Biochemist: This nanobody covers a helical face and a neighbouring loop of cytochrome c oxidase assembly factor 6, from Trypanosomatidae.

Target: MQNAKKREVCYETRDAFHKCLDTLPEDAEKECASQKRLFEQSCPKSWVAYFEKQREREVILQLQVEQYKGR

Starting binder: QVQLQESGGGLVAAGGSLRLSCAASGNISSLKYIGWYRQAPGKERELVASILSLGNTNYADSVKGRFTISRDNAKNTVYLAMASLKPEDTAVYYCAASRNLGAVRRGLNDESLGYWGQGTQVTVSS

The two are predicted to dock like this:
């Protein structure tokens, strides 16, 4: 598999996992376990860590925007 | 299920310091988001500071540079260190948490986070 194809699969599984998480109710995280497994298998470990940290930064930015809207 | 208990509130003079604690009954490492919120009388509840599981933090502009959120996984506790306190910091302070960042994002649209403490009063006298 070419490196470009491997990257594409990594990004697709990342997006599927994060989309699954975005729809979860509280305490239902097990419902995304298969998406999580595919993401972690399809991406290098360092990329998984980077994407999860970036997702946290995106939540931080969203929190800041919502606080200004409430003013 | 997680239970949260705040402590450390009280009366303090302007310019003073206080440290709030939020003790969790469950393992705090399972929580993706922990935030401190406050509500003054007649005002809406507002986010003060938050800490995410990978170490990212966020502060409201009104407290930036004066308040510090931190986490001690061994003690199952999150702290809010408050310095240079002002009368406008007077409020009930709440600890809140979620296991799921998606729930945090949805909660910003008027949905409640999954876990909330009972609150602790902070009063700053002029």
């Amino acid at each position: 598999m070419q490196n470009a194809k491997k990257r594409e699969v990594c990004y697709e599984t990342r997006d599927a996992f994060h989309k699954c998480l975005d729809t979860l109710p509280e305490d239902a995280e097990k419902e995304c376990a298969s998406q999580k497994r595919l993401f972690e298998q399809s991406c290098p470990k360092s990329w998984v860590a980077y994407f999860e940290k970036q997702r946290e930064r995106e939540v931080i930015l969203q929190l800041q925007v919502e606080q200004y809207k409430g003013r | 299920q997680v239970q949260l208990q705040e402590s450390g509130g009280g009366l303090v003079a302007a310019g003073g310091s206080l440290r709030l604690s939020c003790a969790a009954s469950g393992n705090i490492s399972s929580l993706k988001y922990i935030g401190w919120y406050r509500q003054a009388p007649g005002k809406e509840r507002e986010l003060v500071a938050s800490i995410l599981s990978l170490g990212n933090t966020n502060y409201a502009d009104s407290v930036k540079g004066r308040f510090t959120i931190s986490r001690d996984n061994a003690k199952n506790t999150v702290y809010l260190a408050m310095a240079s306190l002002k009368p406008e910091d007077t409020a009930v302070y709440y600890c809140a948490a979620s296991r799921n960042l998606g729930a945090v994002r949805r909660g910003l649209n008027d949905e409640s986070l999954g876990y909330w403490g009972q609150g602790t009063q902070v009063t700053v006298s002029s």

Structural biologist: Every structure and binding change here is computed, not measured. Numbering is sequential along each chain, not by antibody convention. Mutations are always in the binder, and the residues they touch are the target's.

Biochemist: In CDR3, Arg99 and Tyr115 both contact the target's Glu26 and Asp27. Does Arg99Lys + Tyr115Trp leave binding intact?

Structural biologist: Yes, predicted binding is essentially untouched. Both keep Glu26 and lose Asp27, suggesting those Asp27 bonds are dispensable. The starting design remains the incumbent, our best so far.

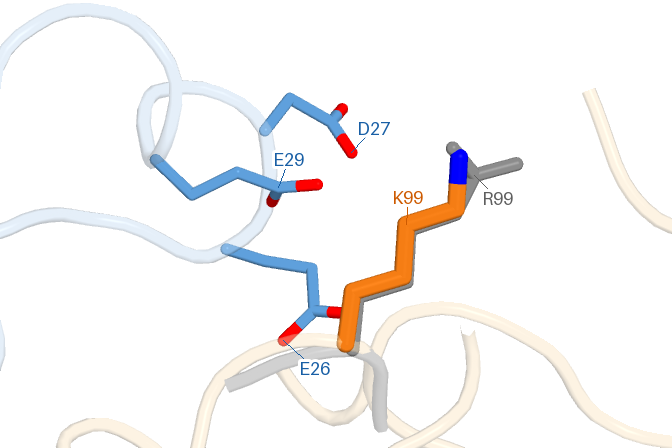
Arg99Lys near Glu26 and Asp27, with the old side chain gray, the new orange and target residues blue. Here and below, any dashes link polar atoms that lie close in one sampled model; the text counts only contacts that most of the models share.

Biochemist: CDR2's Asn58 touches Ile60 and hydrogen-bonds to Gln64; CDR3's Gly107 has no steady partner. What's the verdict on Asn58Tyr + Gly107Leu?

Structural biologist: Favourable: predicted binding improves, and both carry forward. Tyr58 spans Ile60, Leu63 and Gln64 and hydrogen-bonds to Gln67, while Leu107 meets Leu63. Either may help by covering this hydrophobic patch.

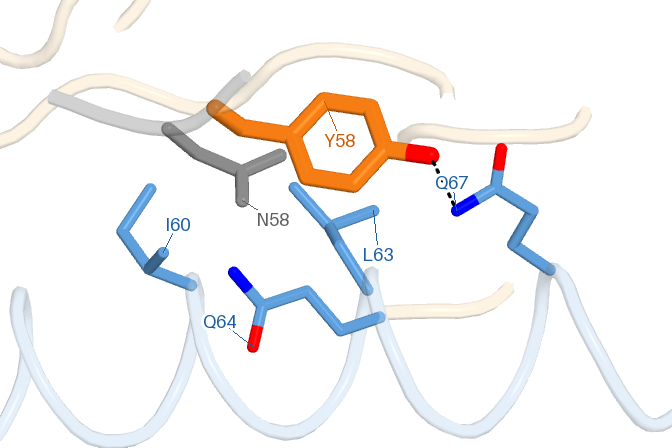
Asn58Tyr beside the target's Ile60, Leu63, Gln64 and Gln67.

Biochemist: CDR2's Asn56 bonds to Glu56 and touches Ile60. In CDR3, Arg106 grazes Leu24 and Ser112 lacks steady contacts. Does Asn56Asp + Arg106Tyr + Ser112Asn enhance binding?

Structural biologist: No, modelled binding is about level. Asp56 gains a salt bridge to Lys53, perhaps offset by repulsion from Glu56. The other two only skim the target.

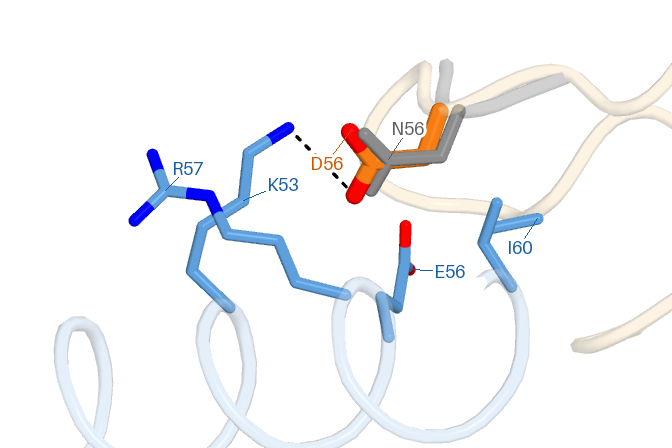
Asn56Asp near the target's Lys53 and Glu56.

Biochemist: CDR2's Ser53 bonds to Glu56, and CDR3's Gly114 brushes Glu26. Is Ser53Thr + Gly114Arg an upgrade or a downgrade?

Structural biologist: Neither; a predicted sideways move. Arg114 forms a salt bridge with Asp27, but Thr53 keeps only the backbone bond, and CDR3 loses packing against Leu63. These may cancel.

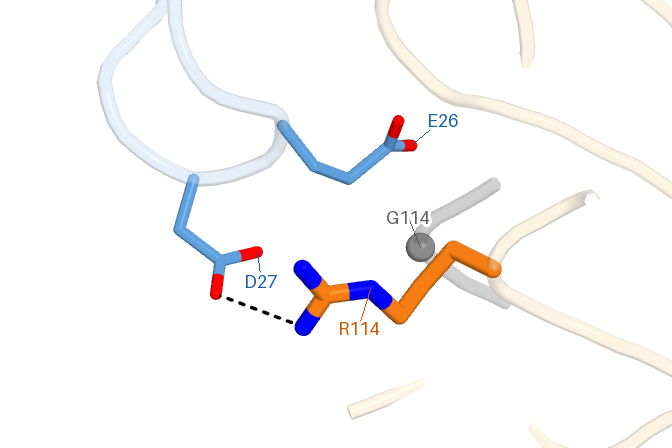
Gly114Arg beside the target's Glu26 and Asp27.

Biochemist: Asn56 still contacts Glu56 and Ile60, and CDR3's Arg105 pairs with Glu66. What happens if we go with Asn56Asp + Arg105Pro?

Structural biologist: Nothing really, in the prediction. Asp56 again meets both attraction and repulsion. Pro105 gives up the salt bridge, which therefore seems inessential.

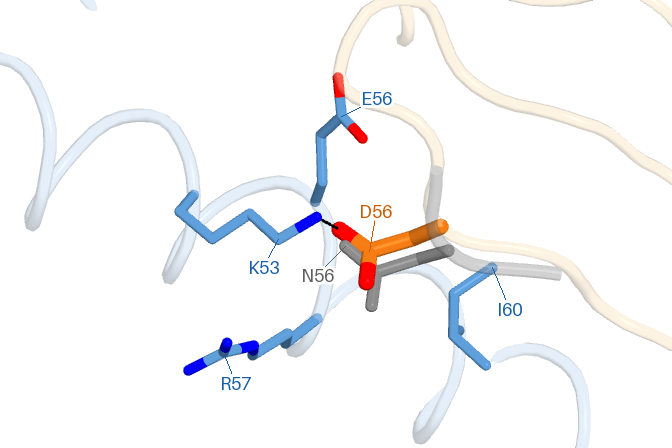
Asn56Asp among the target's Lys53, Glu56 and Ile60.

Biochemist: CDR3's Asn100 skims Leu21 and the target's loop. Does Asn56Trp + Asn100Arg, which also replaces that Glu56 partner, leave binding intact?

Structural biologist: No, it impairs predicted binding. Trp56 rests against Arg57 and Ile60 without the Glu56 bond, while Arg100 bonds to the backbone of Leu21 and Pro25. Either replacement may be too bulky.

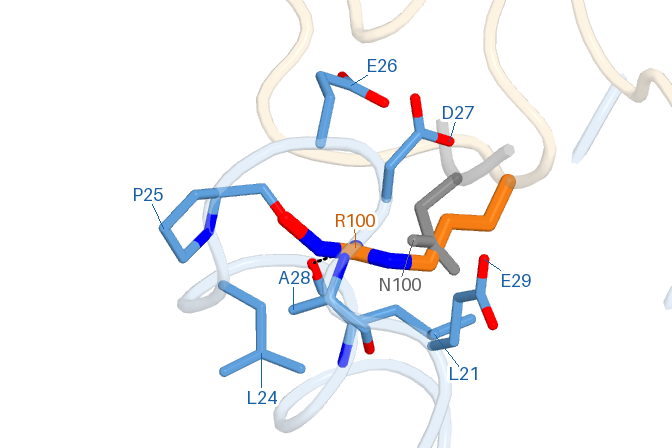
Asn100Arg near the target's Leu21, Leu24 and Pro25.

Biochemist: With Asn56 bonded to Glu56, and CDR3's Ser98 to Glu26, what's the verdict on Asn56Ser + Ser98Leu?

Structural biologist: Favourable: computed binding improves, making this the incumbent. Ser56 holds Glu56 through both backbone and side-chain bonds, Leu98 only grazes Glu26, and the binder's Asn100 gains bonds to the backbone of Leu21 and Leu24. Small serine plausibly fits better, though its effect isn't isolated.

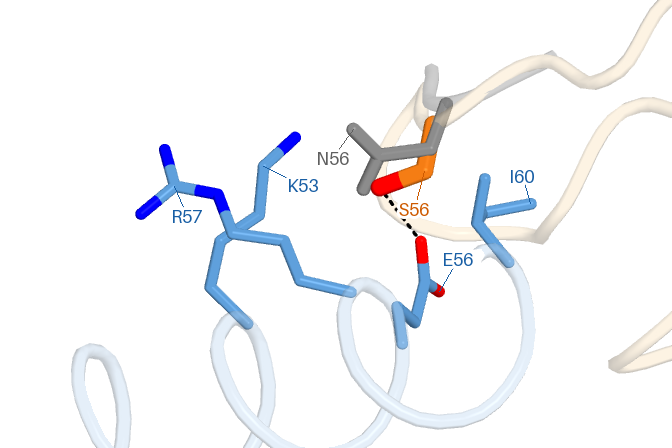
Asn56Ser beside the target's Glu56 and Ile60.

Biochemist: In CDR2, Leu54 lies against Glu52, Lys53 and Glu56, and Thr57 brushes Ile60. CDR3's Val104 covers Val59 and Leu63. Is Leu54Lys + Thr57Ile + Val104Ala an upgrade or a downgrade?

Structural biologist: A large predicted upgrade, and all three carry forward. Lys54 keeps the backbone bonds to Lys53 and Glu56 but packs less, and Ile57 and Ala104 make only glancing contact. Lysine might suit the nearby glutamates, but the contacts don't explain the gain.

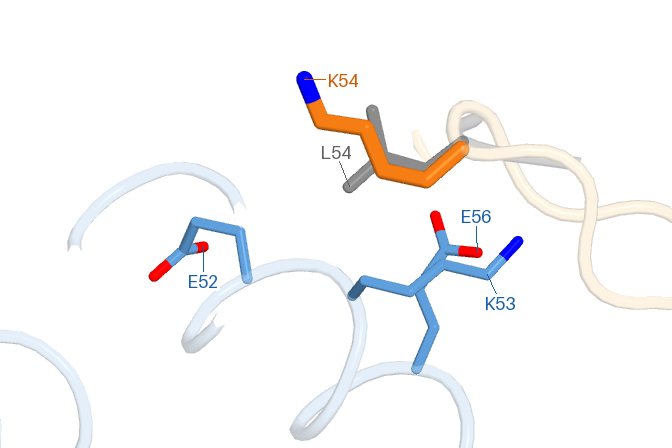
Leu54Lys near the target's Glu52, Lys53 and Glu56.

Biochemist: CDR3's Leu101 sits against Glu56 and Val59, and Arg105 contacts Gln62 and Glu66. What happens with Leu101Thr + Arg105His?

Structural biologist: Predicted binding gets weaker. Thr101 hardly reaches Val59, and His105 touches Glu66 without a salt bridge. Since losing that bridge was tolerated earlier, I suspect the missing leucine packing.

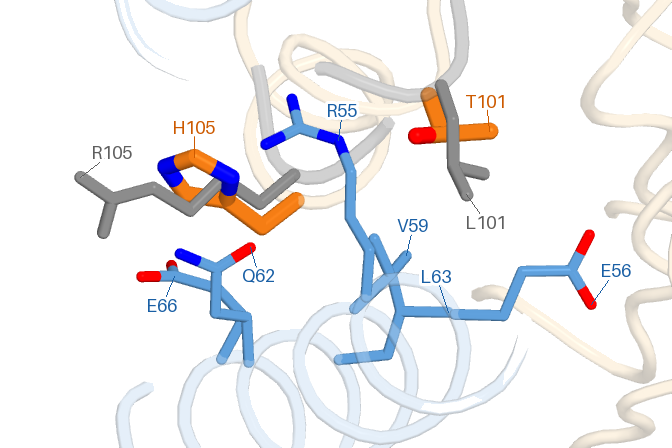
Leu101Thr and Arg105His near the target's Val59, Gln62 and Glu66.

Biochemist: CDR1's Tyr33 grazes Leu63, Lys54 bonds to Lys53 and Glu56, and CDR3's Glu111 has no stable contact. Does Tyr33Trp + Lys54Leu + Glu111Pro leave binding intact?

Structural biologist: Yes, essentially untouched in the model. Trp33 packs against Leu63, Leu54 regains its earlier packing, and Pro111 stays unengaged. That cautions against crediting Lys54 alone for the earlier gain.

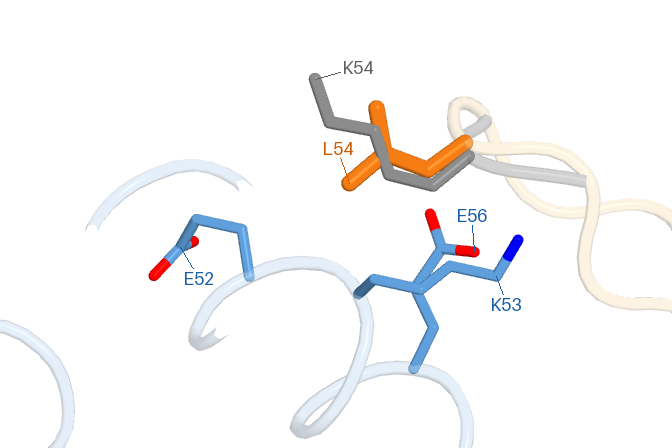
Lys54Leu beside the target's Glu52, Lys53 and Glu56.

Biochemist: Tyr58 covers Leu63 and Gln64 and bonds to Gln67, while Arg99 now just brushes Glu29. What's the verdict on Tyr58Arg + Arg99Ala?

Structural biologist: Unfavourable, with far weaker predicted binding. Arg58 contacts Ile60 and Gln64 but leaves Leu63 and Gln67, and Ala99 has no steady partner. The binder's framework Asp61 also loses its Gln67 bond. Removing the aromatic ring is the likelier cause.

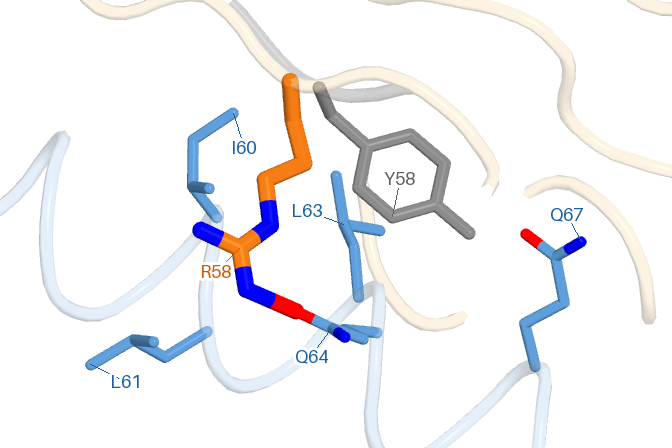
Tyr58Arg near the target's Ile60, Leu63, Gln64 and Gln67.

Biochemist: Asn100 bonds to Leu21's backbone and touches Ala28; nearby Ala103 skims Leu24. Does Asn100His + Ala103Thr enhance binding?

Structural biologist: No, it sharply reduces predicted binding. His100 trades Leu21 for bonds to Glu29, and Thr103 meets Asp22. The new contacts apparently can't replace the Leu21 anchor.

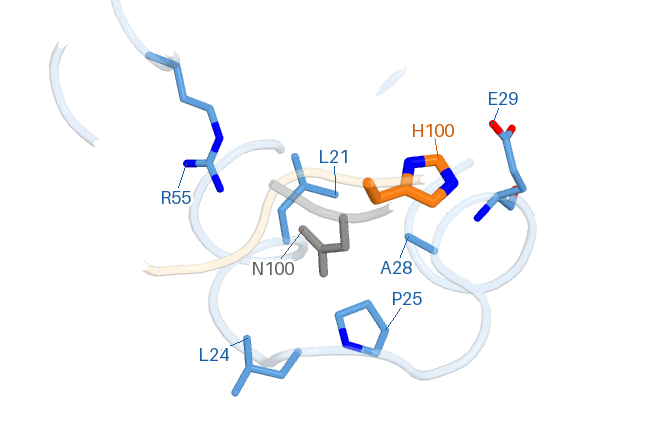
Asn100His among the target's Leu21, Ala28 and Glu29.

Biochemist: Ile57 lightly touches Ile60, and Asn100 holds Leu21. Is Ile57Tyr + Asn100Val an upgrade or a downgrade?

Structural biologist: A predicted downgrade. Tyr57 remains peripheral, while valine's side chain cannot hydrogen-bond to Leu21, which probably explains the loss.

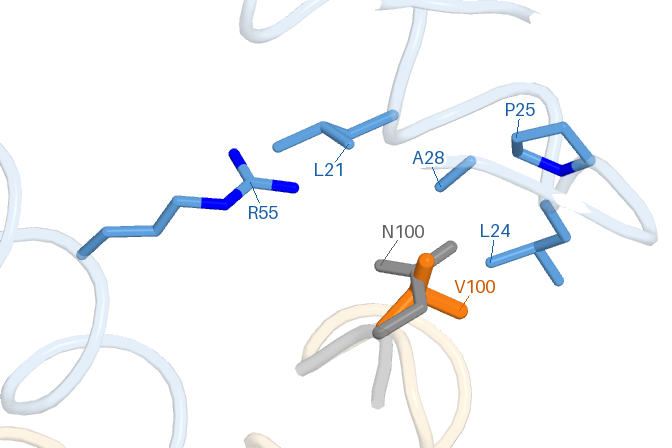
Asn100Val near the target's Leu21 and Ala28.

Biochemist: Ser56 bonds to Glu56, and Tyr58 to Gln67. What happens if we go with Ser56Tyr + Tyr58Met?

Structural biologist: Modelled binding gets weaker. Both replacements pack broadly along the helix, but those hydrogen bonds disappear. Extra packing seems a poor substitute.

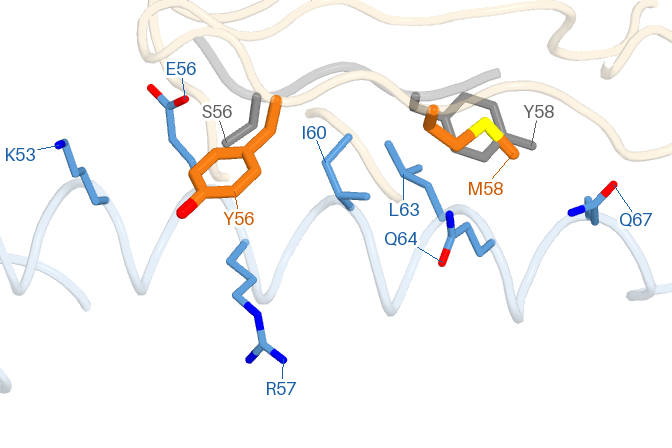
Ser56Tyr and Tyr58Met along the target's Glu56, Ile60, Leu63 and Gln67.

Biochemist: Ser56 also touches Ile60, and Arg106 grazes Leu24. Does Ser56Asp + Arg106Pro leave binding intact?

Structural biologist: No, predicted binding is badly impaired, with no reliable placement to read contacts from. Aspartate could repel Glu56, but it was tolerated in place of asparagine, so losing serine or constraining CDR3 with proline may matter more.

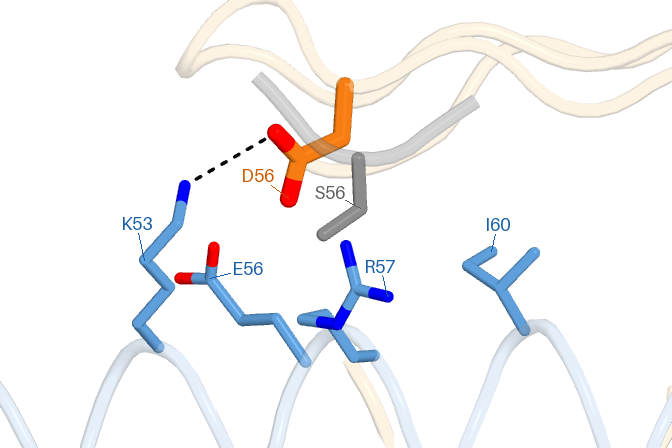
Ser56Asp with the target's Lys53, Glu56 and Ile60.

Biochemist: CDR2's Leu52 nestles against Glu56, Val59 and Ile60. CDR3's Gly102 skims Asp22, Leu24 and Arg55, and Ala103 brushes Leu24. What's the verdict on Leu52Ile + Gly102Leu + Ala103Val?

Structural biologist: Very unfavourable for predicted binding, and no trustworthy arrangement emerges. Altered branching at binder position 52 or crowding in CDR3 could be responsible, but that's conjecture.

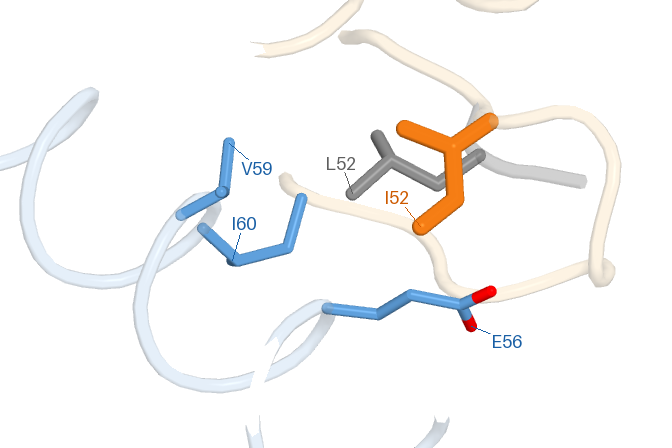
Leu52Ile with the target's Glu56, Val59 and Ile60.

Biochemist: With Leu52 on that patch and Ile57 at the edge of Ile60, does Leu52Lys + Ile57Trp enhance binding?

Structural biologist: No, it greatly reduces computed binding, and the binder's position is uncertain. Burying a charge against Val59 and Ile60 would plausibly be costly, though tryptophan may contribute.

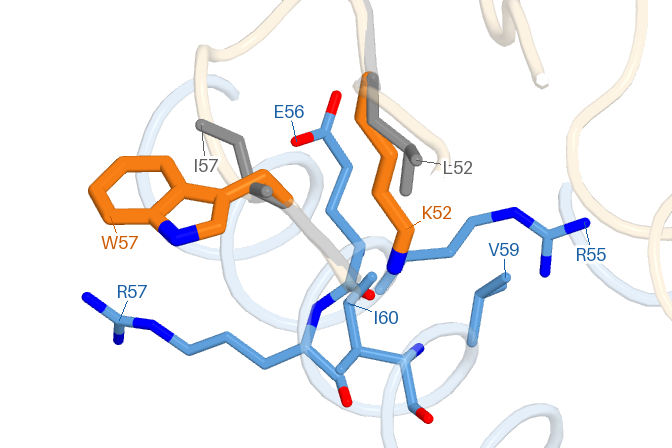
Leu52Lys and Ile57Trp laid onto the earlier design's pose, near the target's Glu56, Val59 and Ile60.

Biochemist: Take the same packed Leu52 and lightly touching Gly102. Is Leu52Val + Gly102Asn an upgrade or a downgrade?

Structural biologist: A large predicted downgrade. Asn102 bonds to Leu21, Asp22 and Arg55, but Val52 misses Val59, and the binder's Ser53 and Ser56 lose bonds to Glu56. Either mutation may unseat CDR2.

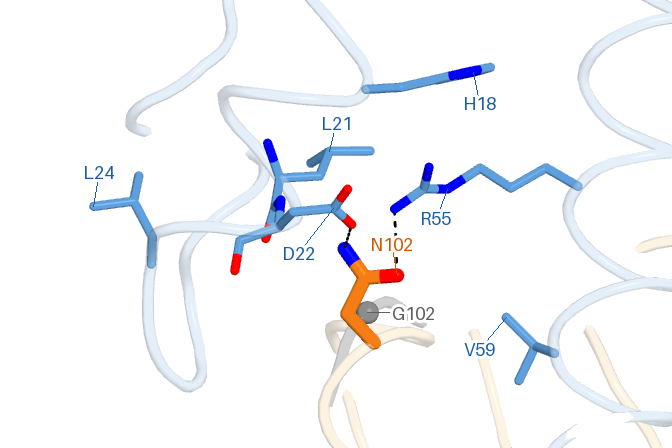
Gly102Asn near the target's Leu21, Asp22 and Arg55.

Biochemist: Tyr33 only grazes Leu63, and Arg99 only Glu29. What happens with Tyr33Asn + Arg99Leu?

Structural biologist: Predicted binding gets much weaker. Asn33 has no steady contact, Leu99 meets Pro25, and the binder shifts, breaking its bonds from Tyr58 to Gln67 and Asn100 to Leu21. Residues with little direct contact may still position the loops.

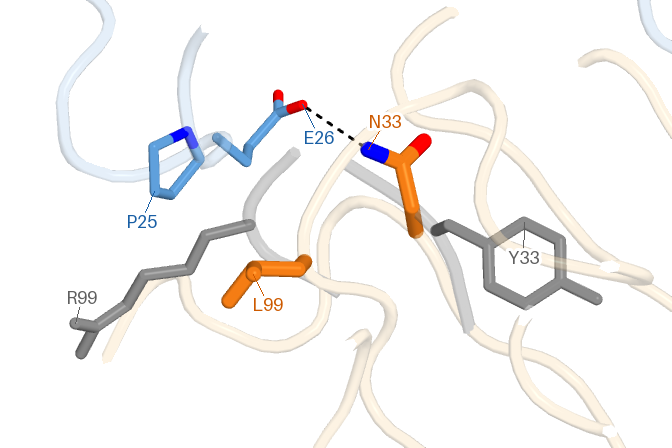
Tyr33Asn and Arg99Leu, with the old binder laid onto the new pose and the target's Pro25 and Glu26 shown.

Biochemist: Which design is best overall?

Structural biologist: The incumbent carrying Leu54Lys + Asn56Ser + Thr57Ile + Asn58Tyr + Ser98Leu + Val104Ala + Gly107Leu. It is predicted to bind far better than the start, with a confidently modelled interface.

Final binder: QVQLQESGGGLVAAGGSLRLSCAASGNISSLKYIGWYRQAPGKERELVASILSKGSIYYADSVKGRFTISRDNAKNTVYLAMASLKPEDTAVYYCAALRNLGAARRLLNDESLGYWGQGTQVTVSS

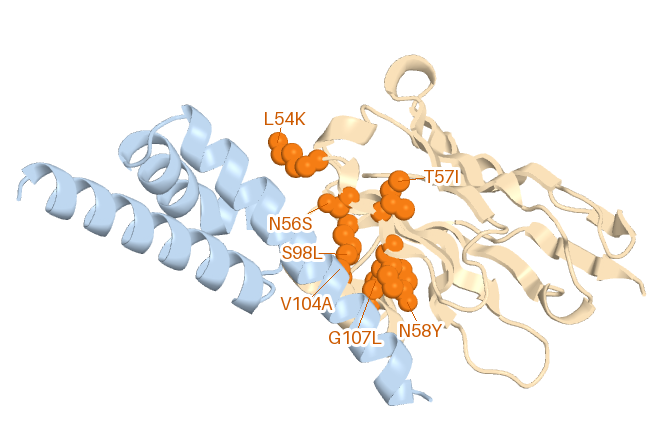
The final complex, with the target pale blue, the binder pale orange and side chains that differ from the start as orange spheres.

Biochemist: So what does this target want from a binder?

Structural biologist: The predictions favour CDR2 fitted closely to the helix. Binder Ser53, Ser56 and the backbone at 54 hydrogen-bond to target Glu56. Leucines at binder positions 52 and 101 cover target Val59, and tyrosine at 58 combines packing against Leu63 with a bond to Gln67, supported by framework Leu47 and Asp61. At binder position 100, they favour asparagine bonded to target Leu21's backbone.

They argue against bulk at binder positions 56 and 102, replacing Leu52, Tyr58 or Asn100, and trading established hydrogen bonds for extra packing, while added salt bridges bring no evident gain. Since the mutations come in groups, each single-position preference remains an inference.